Mutations in a minibinder against a bacterial DUF3806 domain-containing protein

The target was a bacterial DUF3806 domain-containing protein: MPVVFRTPFFQPIDGEDRETNPGVYGKALARWLVEALAARGVTVHGVIPEDFGWVVMVSREPCLLWYGCGNVEGSTDTWTIFPVAEPSVLQRLFHRVDVATEAGRLEAHLRALVPGIPQVADIAWS

The starting binder was: QRFKSIEEEADYQVRGLTVETALAFVEEQTKAGFSPYKAERLREMIRSGESSLEEIKDALRFYVRARLQARQHFDELRRRR

Folding the sequences together gives this model.
């Protein structure tokens, strides 16, 4: 259940798109999300560059839980966060854990946090 | 081939890799337009000899999986705009 929103609060950090791709940002948003999740009692276990933006890794086991963070179509004003909740490789082979419950928890954090982003506007939930 | 999930598709893409073929796999992903930084980090991991085949396949699986999740998300955004 992704979200798109506008804010001037997050800015590209010098050189970050050499870790992702030219014009692909999200490091400042990812760092903000780490702190915001920590305030809600959620420990982040990694912030990882990818070709679309930044991964905020919450858990790898027993569920793979992470948020993808990025800008929309090269914008420095429009941002997106999408949650991912999936069973680990072992859990797919034997028995799924309750992935729907974990997906709901990821979503609930976003719904609580995104309206609090400084100067946020045009919040659209998928 | 049709897959039930992104995880199943990612597992399929890496299923038969060896240390010798993992570099070629990374090169194919780079030709498909994926991050040169990520490709370089994966090549370093593979060439170092310090990672087991299982560790290499796990890294490549996550890379493929994250890419597929992101593609699905951004395709959805384009449909709604």
């Amino acid at each position: 259940m992704p979200v798109v929103f506008r804010t001037p609060f997050f800015q590209p950090i010098d050189g970050e798109d050499r870790e992702t791709n030219p014009g692909v940002y999200g490091k400042a948003l990812a760092r903000w999300l780490v702190e915001a999740l920590a305030a809600r009692g959620v420990t982040v276990h990694g912030v990882i560059p990818e070709d679309f933006g930044w991964v905020v890794m919450v858990s790898r086991e027993p569920c793979l839980l992470w948020y993808g963070c990025g800008n929309v179509e090269g914008s420095t004003d429009t941002w997106t966060i999408f949650p991912v909740a999936e069973p680990s490789v072992l859990q797919r082979l034997f028995h799924r854990v309750d992935v729907a419950t974990e997906a709901g928890r990821l979503e609930a954090h976003l719904r609580a946090l995104v309206p609090g982003i400084p100067q946020v506007a045009d919040i659209a939930w998928s | 081939q049709r897959f039930k999930s992104i995880e199943e598709e990612a597992d399929y893409q890496v299923r038969g890799l060896t240390v010798e073929t993992a570099l070629a796999f990374v090169e194919e992903q780079t030709k498909a337009g994926f991050s040169p930084y990520k490709a370089e980090r994966l090549r370093e991991m593979i060439r170092s000899g310090e990672s087991s085949l299982e560790e290499i396949k796990d890294a490549l699986r996550f890379y493929v999986r994250a890419r597929l999740q992101a593609r699905q998300h951004f395709d959805e955004l384009r449909r709604r705009r």

The target-binder complexes were all modelled, so every structure and binding outcome here is a prediction rather than a measurement.

1. Lys38→His, computed against the starting design, was flat for binding. In binder helix 3, the lysine had formed a salt bridge with the target's Glu50, whereas histidine only grazed that residue, Glu19, Ile48 and Pro49. Binder Leu77 also slipped off target Thr80. The bridge apparently added little, and the starting design remained the incumbent.

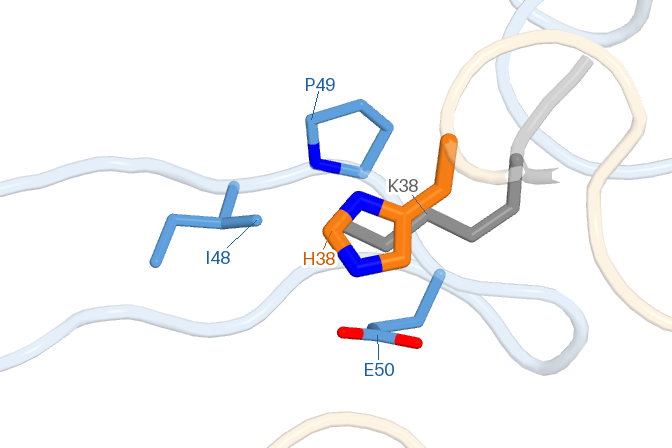
Lys38→His, with the old side chain in gray, the new one in orange and target residues Ile48, Pro49 and Glu50 in blue. In every panel, a dashed line is a polar contact in that particular model; a bond that most other predictions lack is treated as absent in the text.

2. The Tyr37→Leu + Ala70→Met variant's affinity was estimated to be lower than the incumbent's. Tyr37 in helix 3 had rested against the target's Glu19, and Ala70 in helix 4 against its Phe52. The variant could not be placed reliably on the target. Methionine may have been too bulky beside Phe52, or the tyrosine ring may have been missed, but the two effects could not be separated.

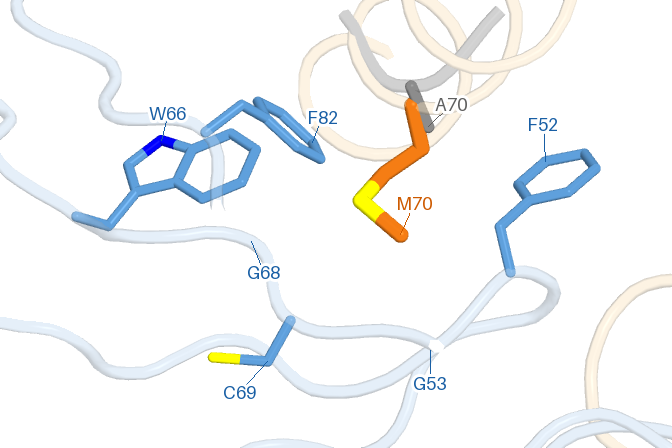
Ala70→Met, with target residues including Phe52, Trp66 and Phe82.

3. With Arg80→Tyr, predicted affinity was neither raised nor lowered relative to the incumbent. The arginine, in the binder's C-terminal tail, had lain against the target's Ser126 and hydrogen-bonded to it. Tyrosine found no lasting partner, while binder Tyr63 gained a hydrogen bond to target Asp51. A contact between two chain ends, which are often mobile, was probably worth little.

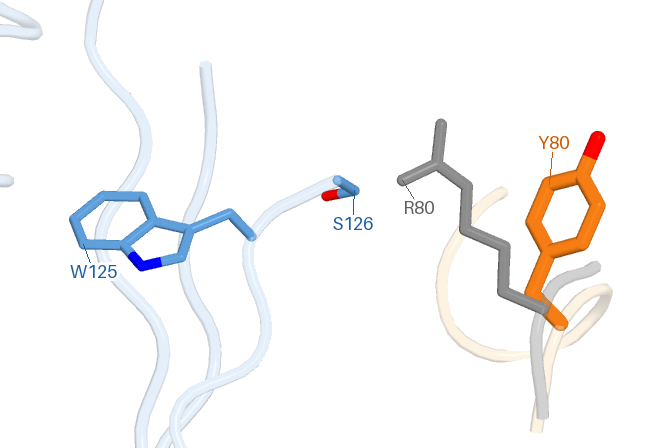
Arg80→Tyr, with the target's Trp125 and Ser126.

4. The Phe62→Leu + Phe74→Gln form was predicted to grip the target less tightly. Both positions are in helix 4, where Phe62 had packed against the target's Met57, Leu64 and Trp66, and Phe74 against its Phe52 and Thr80. No dependable binding arrangement emerged for the variant. Trading two aromatic rings for a smaller side chain and a polar one likely cost hydrophobic burial, though neither mutation could be singled out.

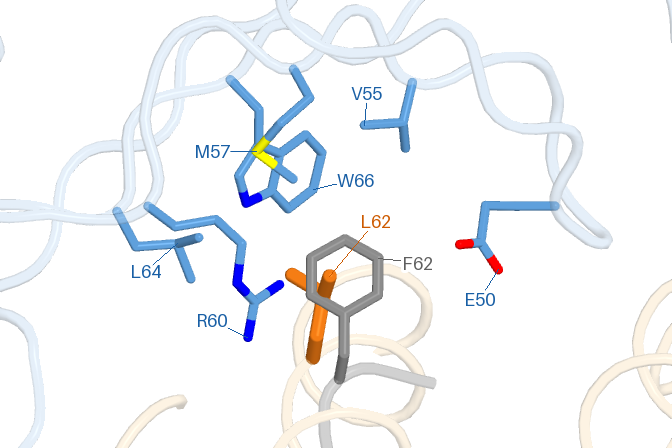
Phe62→Leu, with target residues including Met57, Leu64 and Trp66.

5. Arg65→Pro, computed against the incumbent, was strongly negative for binding. From helix 4, the arginine had leaned on the target's Leu64 and Glu86 and formed a salt bridge with the latter. With proline, the binder's position on the target became uncertain. Proline lacks the backbone NH needed for helical hydrogen bonding, so it plausibly distorted the helix that carried most of the interface.

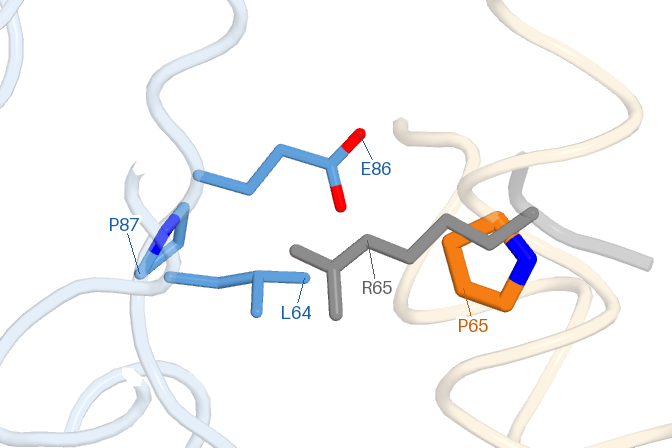
Arg65→Pro, with the target's Leu64, Glu86 and Pro87.

6. The affinity of Asp11→Gln + Arg80→Tyr was estimated to be close to the incumbent's. In helix 1, Asp11's salt bridge with the target's Arg92 gave way to a faint touch of glutamine on its Val89. Tyr80 again let go of target Ser126, and binder Phe62 lost its packing with target Trp66. Since Arg80→Tyr had been neutral alone, the Asp11 bridge looked dispensable too.

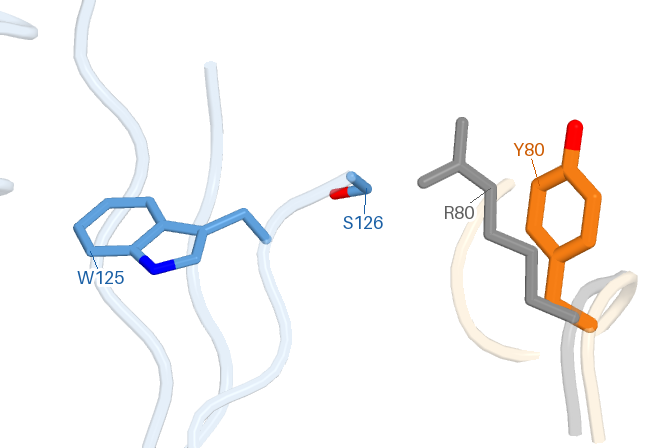
Arg80→Tyr in the double mutant, with the target's Trp125 and Ser126.

7. With Ala70→Gly, predicted affinity was raised relative to the incumbent. Alanine had pressed on the target's Phe52, while glycine only brushed Phe52 and Phe82. Elsewhere, binder Ser35 gained a backbone hydrogen bond to target Asp51, Ala66 packed against target Glu50, and Arg81 formed a salt bridge with target Glu73. Glycine usually costs helix stability, but removing the methyl group may have let helix 4 settle better against the aromatic surface. This variant became the incumbent.

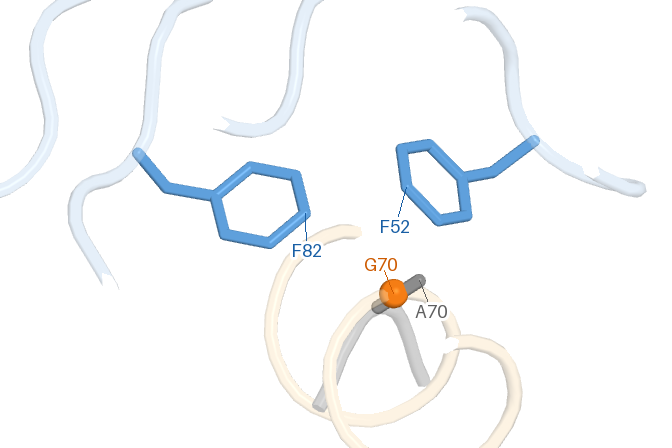
Ala70→Gly, with the target's Phe52 and Phe82.

8. The Gln69→Val form was expected to hold the target about as tightly as the incumbent, and was not kept. In helix 4, glutamine had packed against the target's Trp66 and Val84 and hydrogen-bonded to its Glu86. Valine sat against target Trp66 and Phe82 instead. Binder Glu7 came away from target Arg92, and binder Arg67 lost a salt bridge with target Asp51. Nonpolar packing may have offset these losses.

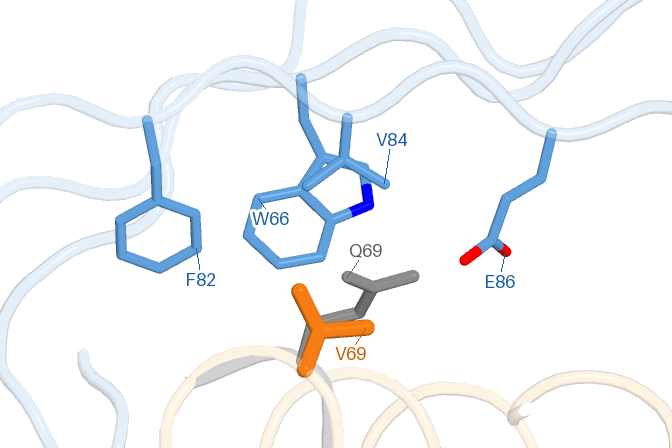
Gln69→Val, with the target's Trp66, Phe82, Val84 and Glu86.

9. The computed effect of Ala66→Ser on the incumbent was negative for binding. This helix 4 alanine had nestled against the target's Glu50 and Trp66. Serine kept both contacts and added a hydrogen bond to Glu50, while binder Arg67 lost its bridge to target Asp51. Burying a hydroxyl means stripping away its water, which may have cost more than the new bond returned.

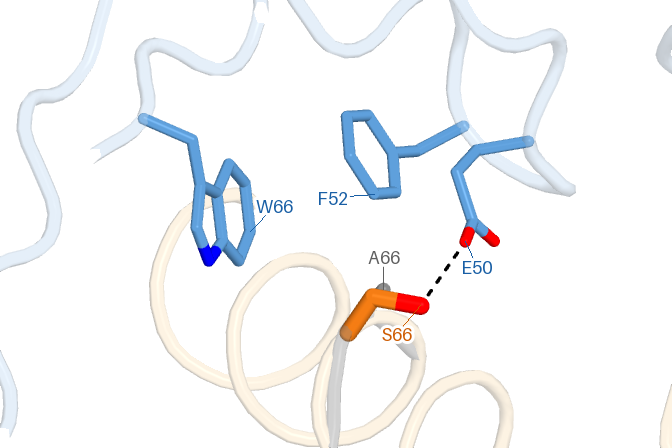
Ala66→Ser, with the target's Glu50, Phe52 and Trp66.

10. Estimated affinity for Lys38→Tyr + Ala66→Ile fell below the incumbent's. Position 38 exchanged its salt bridge with target Glu50 for packing on target Ile48, and Ile66 reached the target's Phe52 as well as Glu50 and Trp66. Binder Ser35 moved a hydrogen bond from the backbone of target Glu19 to that of Pro49. Binder Phe62 met target Arg60 and binder Arg71 bridged to target Asp51, but Glu7 and Asp11 both lost target Arg92. The branched isoleucine may have shifted the binder, although the tyrosine could also have contributed.

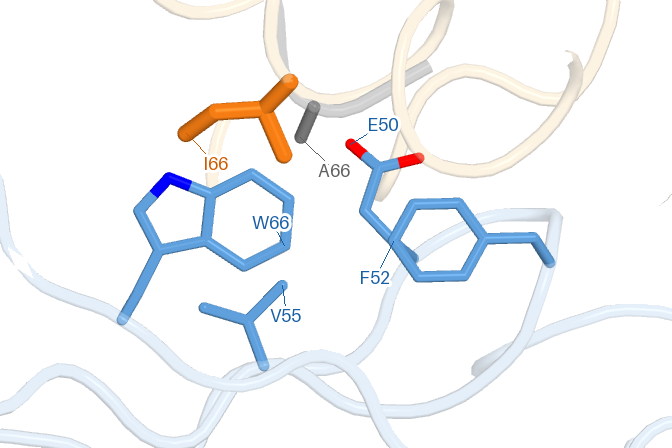
Ala66→Ile, with the target's Glu50, Phe52, Val55 and Trp66.

11. Glu8→Trp left predicted affinity about where the incumbent had it. This helix 1 glutamate had only skimmed the target's Arg92, and tryptophan made no persistent contact. Binder Asp11 also lost its salt bridge with Arg92, again at no evident cost. A large hydrophobic side chain presumably offered nothing without a surface to lie against.

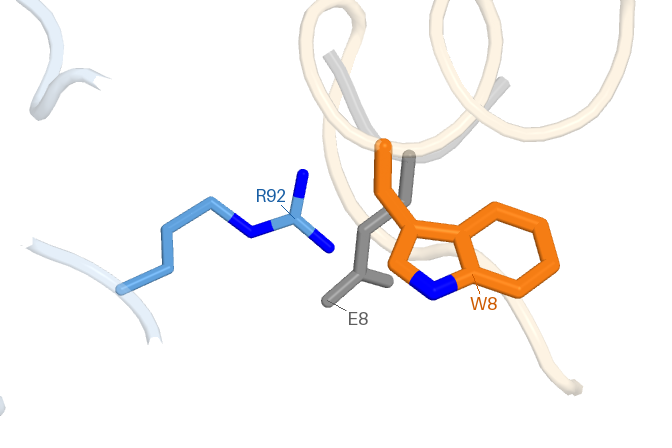
Glu8→Trp, with the target's Arg92.

12. The Glu8→Gln form was modelled as gripping the target about as firmly as the incumbent. Glutamine kept the size of glutamate but dropped its charge, and the glancing contact with target Arg92 disappeared. Together with the tryptophan result, this suggested that position 8 mattered little in this design.

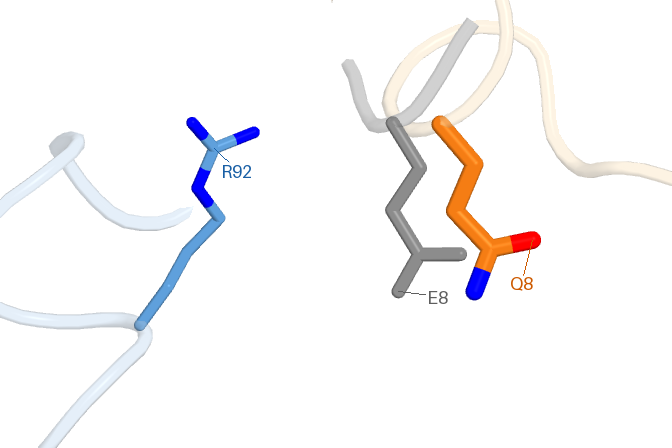
Glu8→Gln, with the target's Arg92.

13. Asp11→Gly + Ala66→Gln, computed against the incumbent, was negative for binding. Glycine gave up the salt bridge with target Arg92, and Gln66 packed against the target's Val55 and Trp66 rather than Glu50 and Trp66. Binder Ser35 and Lys38 gained packing on target Glu50, binder Phe74 met target Gly70, and binder Glu7 moved away from the like-charged target Glu86. The result fitted a preference for small, nonpolar alanine at binder position 66, but glycine could also have loosened helix 1.

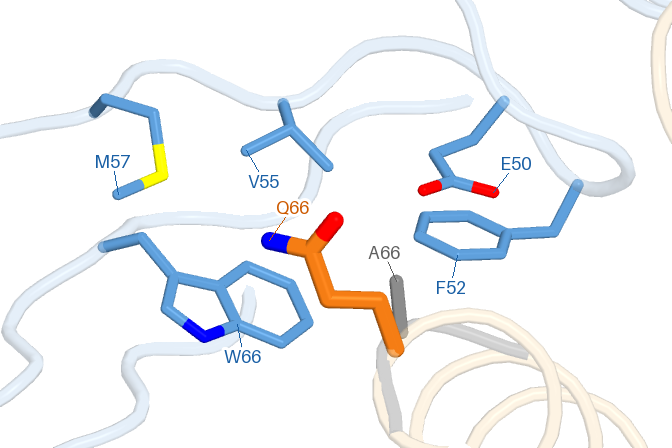
Ala66→Gln, with target residues including Glu50, Val55 and Trp66.

14. The Phe62→Val variant's affinity was estimated to be far lower than the incumbent's. The ring had covered the hydrophobic patch formed by the target's Met57, Leu64 and Trp66, whereas valine made only marginal contact with its Arg60. Binder Ser35 also lost its backbone hydrogen bond to target Asp51. Valine was probably too short to reach the patch, and this single mutation pointed to Phe62 as an anchor.

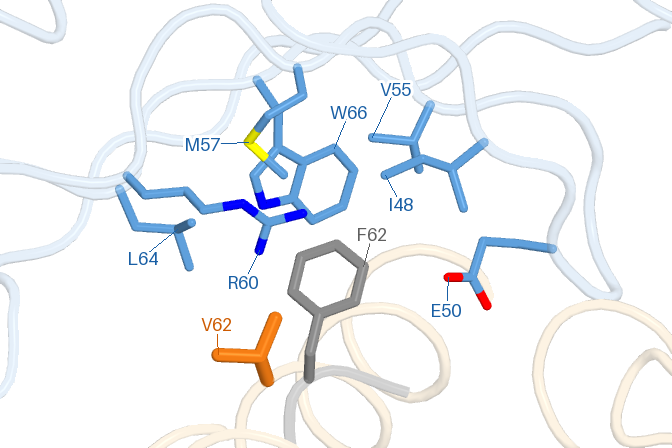
Phe62→Val, with target residues including Met57, Arg60, Leu64 and Trp66.

15. With Arg43→Lys + Arg65→Ser, predicted affinity rose, and the pair entered the incumbent. Position 43 in helix 3 had no stable target contact before or after. Ser65 replaced arginine's salt bridge to target Glu86 with a hydrogen bond and gave up the packing on Leu64 and Glu86. Binder Arg61 took over the bridge, though it also neared the target's like-charged Arg92, and binder Phe34 settled against target Asp51. The contacts made Ser65 the likelier contributor, but it was not tested alone. Proline's earlier cost thus seemed to involve more than losing arginine.

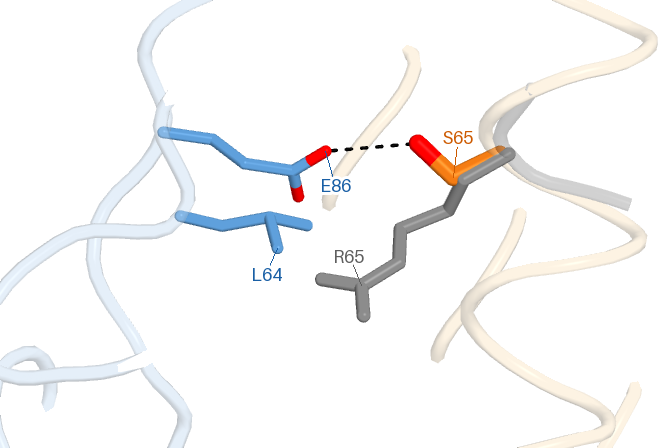
Arg65→Ser, with the target's Leu64 and Glu86.

16. The Asp11→Asn + Tyr63→Ala form was predicted to grip the target more tightly, and became the incumbent. Asn11 kept only a light touch on target Arg92 in place of the salt bridge, and Ala63 in helix 4 lost tyrosine's slight contact with target Glu50. Binder Phe62 gained packing on target Ile48, and binder Glu7 no longer sat unfavorably near the charge of target Glu86. Meanwhile, target Asp51 lost its packing with binder Phe34 and its backbone hydrogen bond with Ser35. Better seating of Phe62 and less repulsion might have outweighed the losses, but neither mutation could be credited alone.

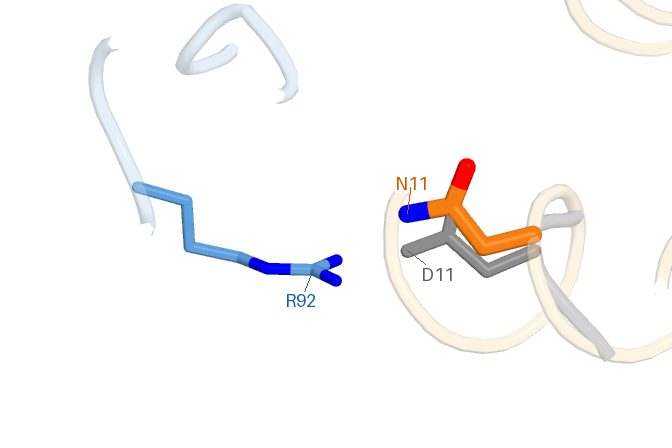
Asp11→Asn, with the target's Arg92.

17. Arg67→Met, computed against the incumbent, was positive for binding and was kept. In this background, both side chains at this helix 4 position merely grazed the target's Asp51, and binder Ser35 lost its hydrogen bond to the backbone of target Thr20. The contacts did not explain the gain.

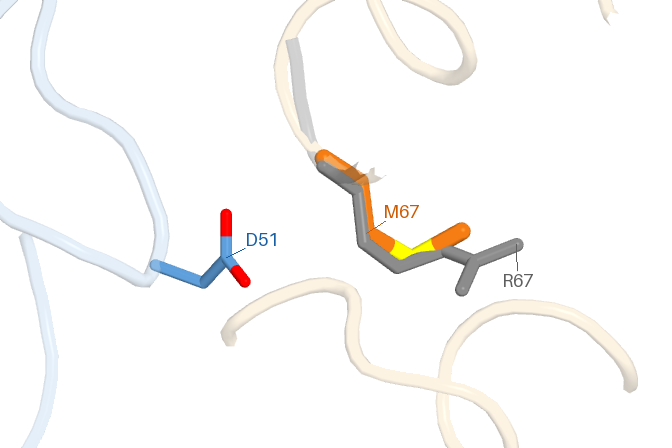
Arg67→Met, with the target's Asp51.

The best design overall came from trial 17 and carried Asp11→Asn + Arg43→Lys + Tyr63→Ala + Arg65→Ser + Arg67→Met + Ala70→Gly. It ranked far above the start in predicted binding, with a confidently modelled interface.

Its sequence was: QRFKSIEEEANYQVRGLTVETALAFVEEQTKAGFSPYKAERLKEMIRSGESSLEEIKDALRFAVSAMLQGRQHFDELRRRR

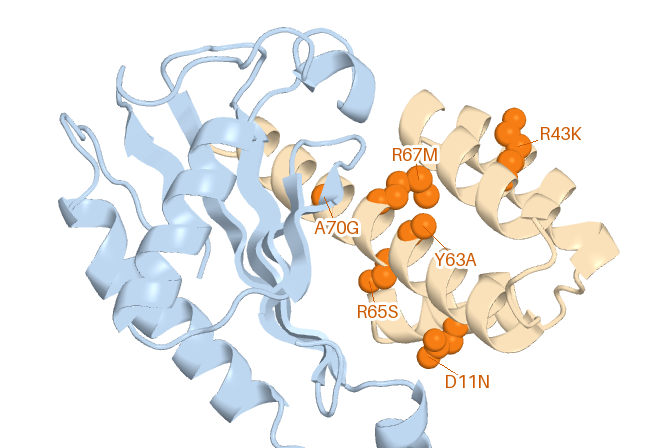
The final complex, with the target in pale blue, the binder in pale orange and the side chains that differ from the start as orange spheres.

Against this target, the predictions favored a binder that laid helix 4 across the hydrophobic surface around the target's Trp66 and Phe52. The clearest need was a large hydrophobic side chain at binder position 62, where phenylalanine ended up against the target's Ile48, Val55, Met57, Leu64 and Trp66. Binder His73, Phe74 and Leu77 extended the packing toward target Thr80, and Tyr37 met target Glu19, although none of these was mutated alone. Between the large residues, small ones were favored: alanine at 66 and glycine at 70. Binder Ser65 and Gln69 hydrogen-bonded to target Glu86, with valine tolerated at 69. Methionine was preferred to arginine at 67 for unclear reasons, and Asn11 with Ala63 was favored as a pair.

The predictions argued against shrinking Phe62, putting proline in helix 4 or making position 66 polar and, less certainly, against adding bulk at 66 or 70. Polar contacts from binder positions 8, 11, 38 and 80 could be given up at little predicted cost, so the close fit of helix 4 appeared to matter more than any of them.